# Design review: an antibody Fv against a bacterial DUF1214 domain-containing protein

The starting design is an antibody Fv that rests both of its chains against a bacterial DUF1214 domain-containing protein.

Target sequence: MPDWDPVSQGKVRDALNALAPLRGDDKGAMFGTRAEVDPVAHLIGTAIGWGGNPDYAAVYKSFYPKDNDGKTVHKLTVKDVPVDGFWSVSVYNAKGFFEKNDLNAYSLNNLTARPNSDGSFTVQFGGCREGTPNCLPIVEGWNYTVRLYRPRKEILDGGWKLPEAQRGN

Starting design: VH: QVQLQQPGAELVKPGASVKLSCKASGYTFTILNIHWVKQRPGRGLEWIGRIIPSVGYTAYNEKFKSKATLQVDKPSSTAYMQLSSLTSEDSAVYYCARGSEGGDFSMDYWGQGTTLTVSS VL: QAVVTQESALTTSPGETVTLTCRSSTGDDVRSNDINWVQEKPDHLFTGLIGGPFQRTPGVPARFSGSLIGDKAALTITGGQTEDEAIYFCALGDFPYWVFGGGTKLTVL

The two are predicted to dock like this:
Amino acid sequence: MPDWDPVSQGKVRDALNALAPLRGDDKGAMFGTRAEVDPVAHLIGTAIGWGGNPDYAAVYKSFYPKDNDGKTVHKLTVKDVPVDGFWSVSVYNAKGFFEKNDLNAYSLNNLTARPNSDGSFTVQFGGCREGTPNCLPIVEGWNYTVRLYRPRKEILDGGWKLPEAQRGN
Amino acid sequence: QVQLQQPGAELVKPGASVKLSCKASGYTFTILNIHWVKQRPGRGLEWIGRIIPSVGYTAYNEKFKSKATLQVDKPSSTAYMQLSSLTSEDSAVYYCARGSEGGDFSMDYWGQGTTLTVSS
Amino acid sequence: QAVVTQESALTTSPGETVTLTCRSSTGDDVRSNDINWVQEKPDHLFTGLIGGPFQRTPGVPARFSGSLIGDKAALTITGGQTEDEAIYFCALGDFPYWVFGGGTKLTVL
């Protein structure tokens, strides 16, 4: 991760959260507005300048939990994810689109998520109550995609494997 | 419009090497991966490997690690696969395919393939 | 390395719905895999149909859809057309590696 001050990190985190409704592959499930897009596009342009290199790699991995009935809570814990950029997690419905929900929560990333005390991150899928940290609502047939931006060599070589979400409480 | 342009045929002798080309157009070459796939009659498709043009990193099917070498030339938007120590088992059609926008999960556009014949 | 298994052949008729399936030898790898579907038409004409998560490639007709059925990946053609006669390959990805299934020959009579 670039060595950014806390205020700049907060702005990047907020902008990255706004990206989830506007992901281009989910045409029928896009929920964002133009006002949510413009600040995010500006911040991505700024972040690219901070990286100093306009060419970078990204790796995406999709997962389909066995108990994806939309009711069984799952948790994903990750630590020391070897990226020079950032990572994100997005939840999709059975057809591969974002599903509208009352929390307006579709995606999160390591810049906006609340870390655990040991620096790891736990993402909760389902069972989201107001105030539940790092929680993404789920529906029957849900699946999720992890995106790894500026991944280091151990990701690119397959030597580092992404943990999978597990059934949890 | 996205295109991946490959030569139609190559004829080479056993023991030689060949370098197959795949020229990309209609998109920004460095933002998507290039995959290479082998097809022999009755044997289906075999994934050979993938190169990430922006950083030049490669991954190979274990079967092909000592056979294939993947490279790119960014200025010409061209991917290459070199096959070494050719035998009759290397006679096949070889395709390049790109990864889709929004992830490396789709081989959405394919070249027309290069038919490689290894013959004495 | 996992083996990816598909039906070798299926027959359908114009207007009918047909579902092709794809599984890994372990069964569990489909759910931990990226899932792609590719169509081969005569003269080695390959087209990506479905990528992840079940996204159609632009220009692919809406009659093609991807899903999961149990531990299998599925490609469904709703209201099949005579031009859908082709070989359909499933590819399962466990980054950075991919494995193709043997392909399903779909005949439309």

Numbering runs sequentially along each chain and follows no antibody scheme. All structures and outcomes here are computed, not measured.

Heavy-chain CDR-H2 and light-chain CDR-L3 meet at a helical stretch of the target, I155 to D157. Light-chain CDR-L1 lies along target K61 to K66 and, with CDR-L2, surrounds target Y64.

## 1. Light-chain F54Y

Light-chain F54, in CDR-L2, rests against target Y64. With tyrosine in its place the modelled interface improves, and this variant becomes the best design so far.

The new ring keeps that contact, but the pose shifts. Heavy-chain I31 reaches target H42, while the light chain loses a salt bridge to target K66 and hydrogen bonds to the target backbone at P65 and G96. The added hydroxyl has no evident partner, so the gain is not clearly explained.

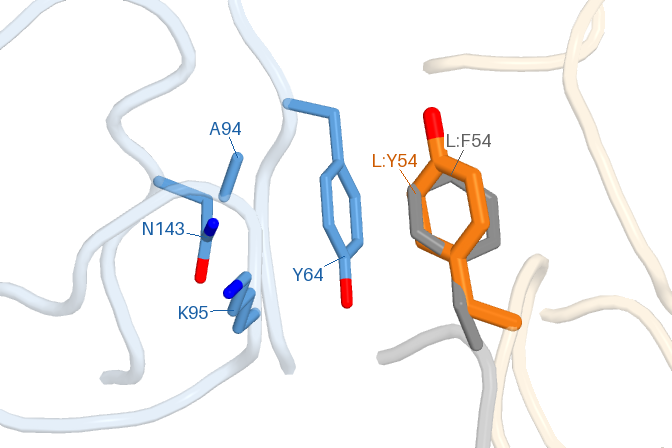
Light-chain F54Y near target Y64, A94, K95 and N143, with the old side chain gray, the new one orange and target residues blue. Dashes in these pictures mark polar contacts in a single prediction; some don't hold up in repeat predictions, and the text doesn't count them.

## 2. Heavy-chain G103P + light-chain Y54H + Y97H

Heavy-chain G103, in CDR-H3, has no stable contact. Light-chain Y54 lies against target Y64, and light-chain Y97, in CDR-L3, hydrogen-bonds to the backbone of target D157. The combination is predicted to weaken binding and is dropped.

The proline meets target R34 and S62, and light-chain H54 stays on target Y64, but light-chain H97 only grazes target D157. The lost hydrogen bond is a plausible cost, though no edit is isolated.

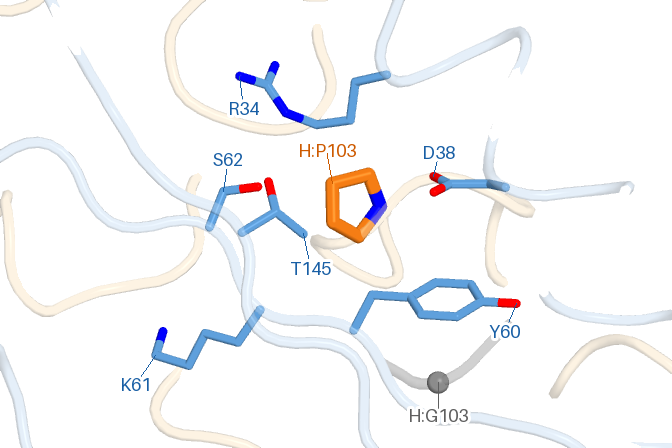
Heavy-chain G103P near target R34, Y60 and S62, with the old binder overlaid on the new pose.

## 3. Heavy-chain E101I + light-chain Y54L + Y97S

Heavy-chain E101, in CDR-H3, brushes target Y60, while the light-chain tyrosines engage target Y64 and D157. The modelled interface deteriorates sharply, and none of these edits is kept.

The isoleucine only skims target V59 and Y60, and neither light-chain replacement holds a contact. In a shifted pose, light-chain R31 leaves target K66 for E164. Removing both aromatic side chains probably costs more than the rearrangement recovers.

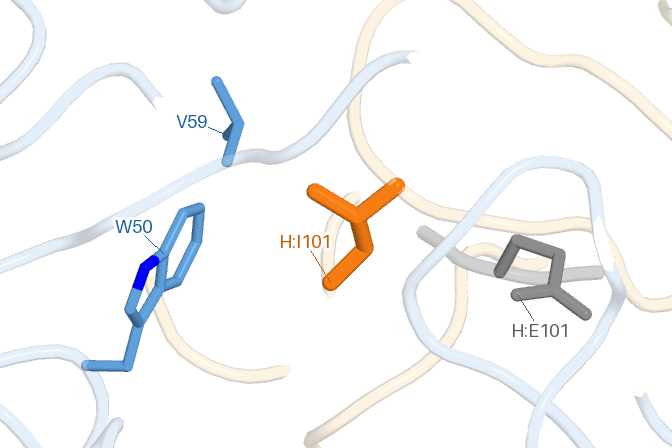
Heavy-chain E101I near target W50 and V59, with the old binder overlaid on the new pose.

## 4. Heavy-chain I31V + S54M + light-chain P96M

Heavy-chain I31, in CDR-H1, contacts target H42, and heavy-chain S54, in CDR-H2, grazes target D55 to A57. Light-chain P96, in CDR-L3, sits against target D157 and G158. These edits are predicted to weaken binding greatly and are discarded.

The shorter valine loses its contact. Both methionines find the target, but the pose moves, and heavy-chain R50 and I52 lose their hold on target L156. The longer side chains may push CDR-H2 out of place.

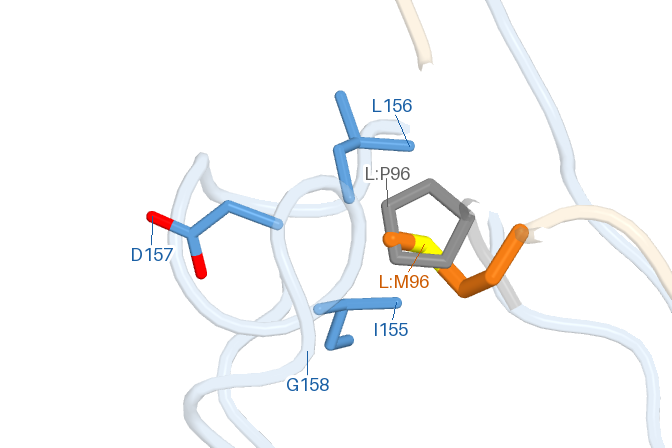
Light-chain P96M beside target I155, L156, D157 and G158.

## 5. Heavy-chain R50L

Heavy-chain R50, in CDR-H2, donates a hydrogen bond to the backbone of target L156. With leucine there the modelled interface deteriorates severely, so arginine stays.

The variant cannot be placed reliably on the target. Leucine's side chain cannot make the hydrogen bond, which suggests that arginine's reach and polar tip help anchor the Fv.

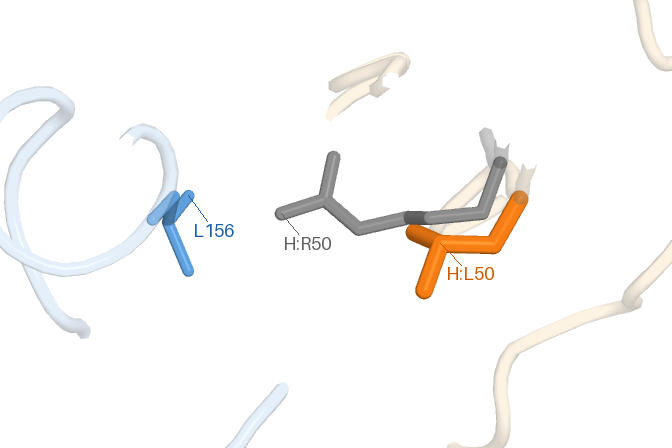
Heavy-chain R50L with target L156.

## 6. Heavy-chain G102D

Heavy-chain G102, in CDR-H3, makes glancing contact with target Y60. Aspartate is predicted to weaken binding and is not retained.

It engages target Y60 no better, while light-chain L68 loses target Y64 and light-chain F95 loses target I155. A negative charge may be unwelcome here, perhaps because target D38 is nearby.

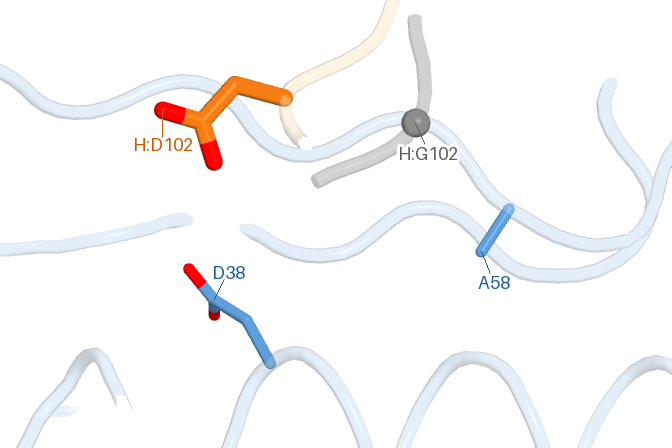
Heavy-chain G102D near target D38 and A58.

## 7. Heavy-chain Y57H + S100D + light-chain F95Y

Heavy-chain Y57, in CDR-H2, leans on target K153 and L156, while heavy-chain S100, in CDR-H3, has no lasting contact. Light-chain F95, in CDR-L3, covers target V59, I155 and L156, and its backbone hydrogen-bonds to target K161. The modelled interface improves, making this the best design so far.

The histidine keeps target L156 and trades K153 for contact and a hydrogen bond with D157. The aspartate stays unengaged, and light-chain Y95 retains its predecessor's partners except target I155. The new hydrogen bond is a likely contributor, but the credit belongs to the edits together.

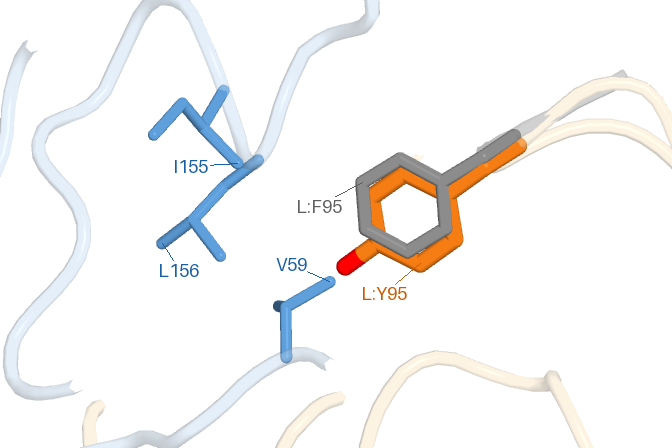
Light-chain F95Y beside target V59, I155 and L156.

## 8. Light-chain S32D

Light-chain S32, in CDR-L1, lightly touches target K61 and E164. Predicted binding is about the same with aspartate, so serine remains.

The new carboxylate sits close to the like charge of target E164. This position may be loosely enough engaged to tolerate the repulsion.

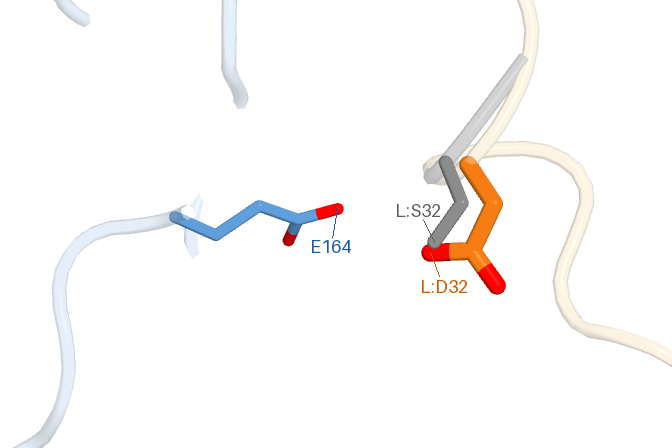
Light-chain S32D beside target E164.

## 9. Heavy-chain G102M

In the best design so far, heavy-chain G102 has no persistent contact. Methionine leaves the modelled interface about as good as before and is not adopted.

It settles against target Y60, but that contact may only offset the cost of ordering a flexible side chain.

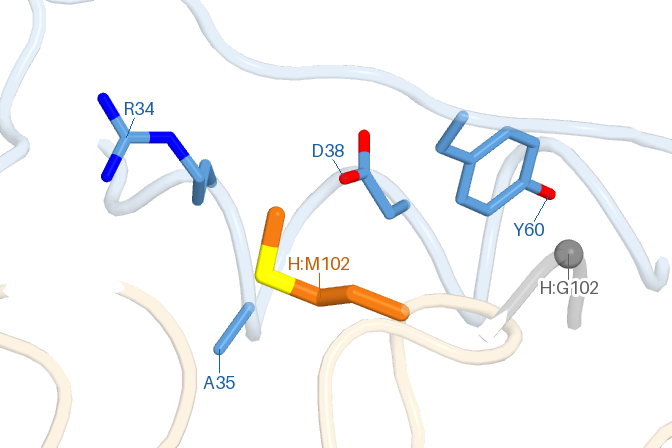
Heavy-chain G102M near target R34, A35, D38 and Y60, with the old binder overlaid on the new pose.

## 10. Light-chain D34E + P96F + Y97S

Light-chain D34, in CDR-L1, forms a salt bridge with target K61, while light-chain P96 and Y97 both engage target D157. The modelled interface deteriorates, and the variant is set aside.

The glutamate hydrogen-bonds to target S62 instead, and light-chain D94 switches its salt bridge from target K161 to K61. The phenylalanine contacts target D157 and G158, but the serine holds nothing, and light-chain Y95 loses target L156. Disruption of CDR-L3 seems the likeliest cause.

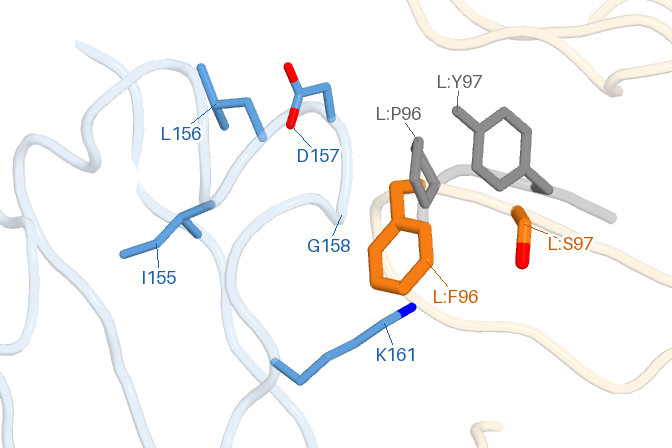
Light-chain P96F + Y97S near target L156, D157, G158 and K161.

## 11. Heavy-chain H57N

Heavy-chain H57 lies against target L156 and D157, hydrogen-bonding to the latter. Asparagine makes little difference to predicted binding, and histidine is kept.

The amide preserves both the contact with target L156 and the hydrogen bond. A ring therefore appears dispensable if a compact polar group can do the same work.

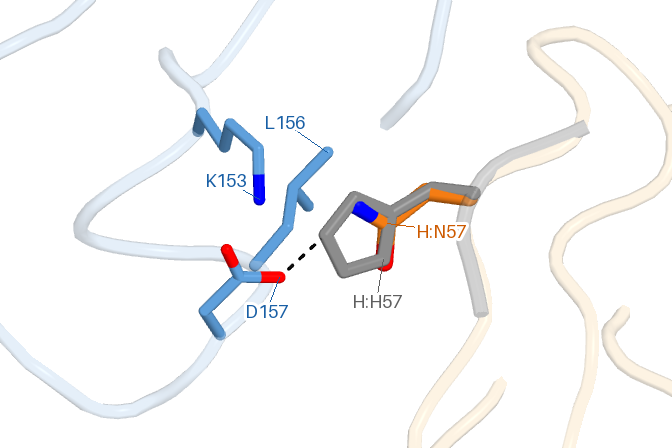
Heavy-chain H57N beside target K153, L156 and D157.

## 12. Light-chain R31Q + S32T + D94L

Light-chain R31, in CDR-L1, lies across target Y64 and K66, and light-chain S32 brushes target K61 and E164. Light-chain D94, in CDR-L3, forms a salt bridge with target K161. Together the edits are predicted to weaken binding, so they go no further.

The glutamine hydrogen-bonds to target K66 but leaves Y64, and the threonine stays marginal. The leucine makes no stable contact, and light-chain Y97 loses its bond to target D157. Losing these polar CDR-L3 links may matter, though the CDR-L1 edits could share the blame.

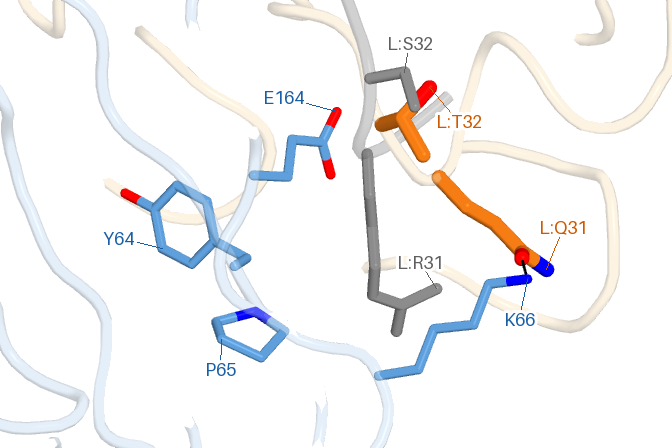
Light-chain R31Q + S32T near target Y64, P65, K66 and E164.

## 13. Heavy-chain G102R

Arginine replaces heavy-chain G102, which has no regular partner on the target. Predicted binding holds roughly level, and glycine stays.

The arginine lies against target Y60, while heavy-chain D104 gains a salt bridge to target R34 and a hydrogen bond to S62. The contacts do not explain why these additions bring no benefit.

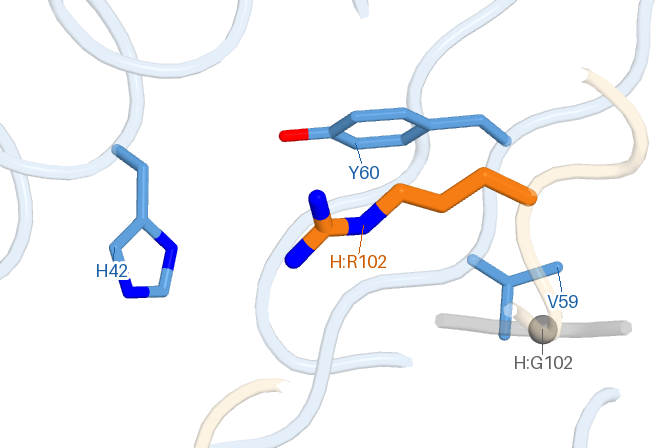
Heavy-chain G102R near target H42, V59 and Y60, with the old binder overlaid on the new pose.

## 14. Heavy-chain H57L + light-chain S32K + P53I

Heavy-chain H57 contacts target L156 and hydrogen-bonds to D157. Light-chain S32 skims target K61 and E164, and light-chain P53, in CDR-L2, rests on target Y64. The modelled interface deteriorates greatly, and the edits are rejected.

The leucine keeps target L156 but loses D157. The light-chain replacements keep the same partners, and CDR-H3 gains contacts with target V59 and Y60. The missing hydrogen bond is a reasonable suspect, since the tolerated asparagine preserves it, but removing proline could also alter CDR-L2.

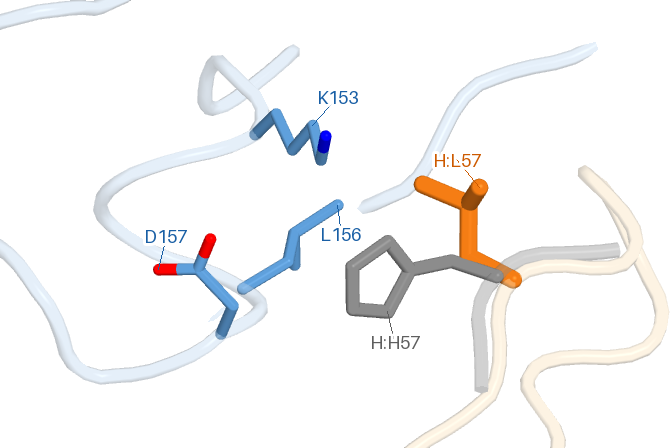
Heavy-chain H57L beside target K153, L156 and D157.

## The resulting design

The best design overall is variant 7, which carries heavy-chain Y57H + S100D and light-chain F54Y + F95Y. Together these edits are predicted to strengthen binding greatly over the start, with moderate confidence in the modelled interface.

Final design: VH: QVQLQQPGAELVKPGASVKLSCKASGYTFTILNIHWVKQRPGRGLEWIGRIIPSVGHTAYNEKFKSKATLQVDKPSSTAYMQLSSLTSEDSAVYYCARGDEGGDFSMDYWGQGTTLTVSS VL: QAVVTQESALTTSPGETVTLTCRSSTGDDVRSNDINWVQEKPDHLFTGLIGGPYQRTPGVPARFSGSLIGDKAALTITGGQTEDEAIYFCALGDYPYWVFGGGTKLTVL

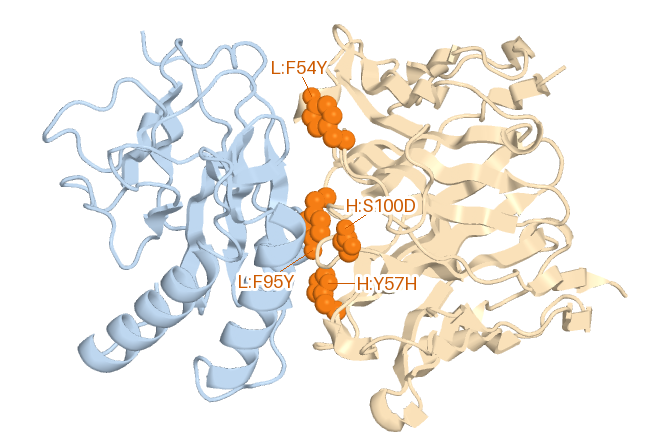
The whole final complex, with the target pale blue, the binder pale orange and side chains that differ from the start as orange spheres.

## What this target wants from a binder

The predictions favor both packing and hydrogen bonding around target L156 and D157. Arginine at heavy-chain 50 has the clearest support, and heavy-chain 57 appears to suit a compact hydrogen-bonding residue, histidine or asparagine. Heavy-chain I52 and light-chain Y95 and P96 supply nonpolar surface, while light-chain Y97 reaches the target backbone.

At target Y64, the predictions prefer tyrosine to phenylalanine at light-chain 54, with light-chain P53 and R31 packing alongside. Aspartates at light-chain 34 and 94 complement target K61 and K161, although neither is tested alone.

The predictions argue against leucine at heavy-chain 50 and aspartate at heavy-chain 102, where methionine and arginine add contact without gain. Less directly, the combined edits warn against replacing light-chain P96 or Y97, and against nonpolar side chains at heavy-chain 57 or light-chain 94.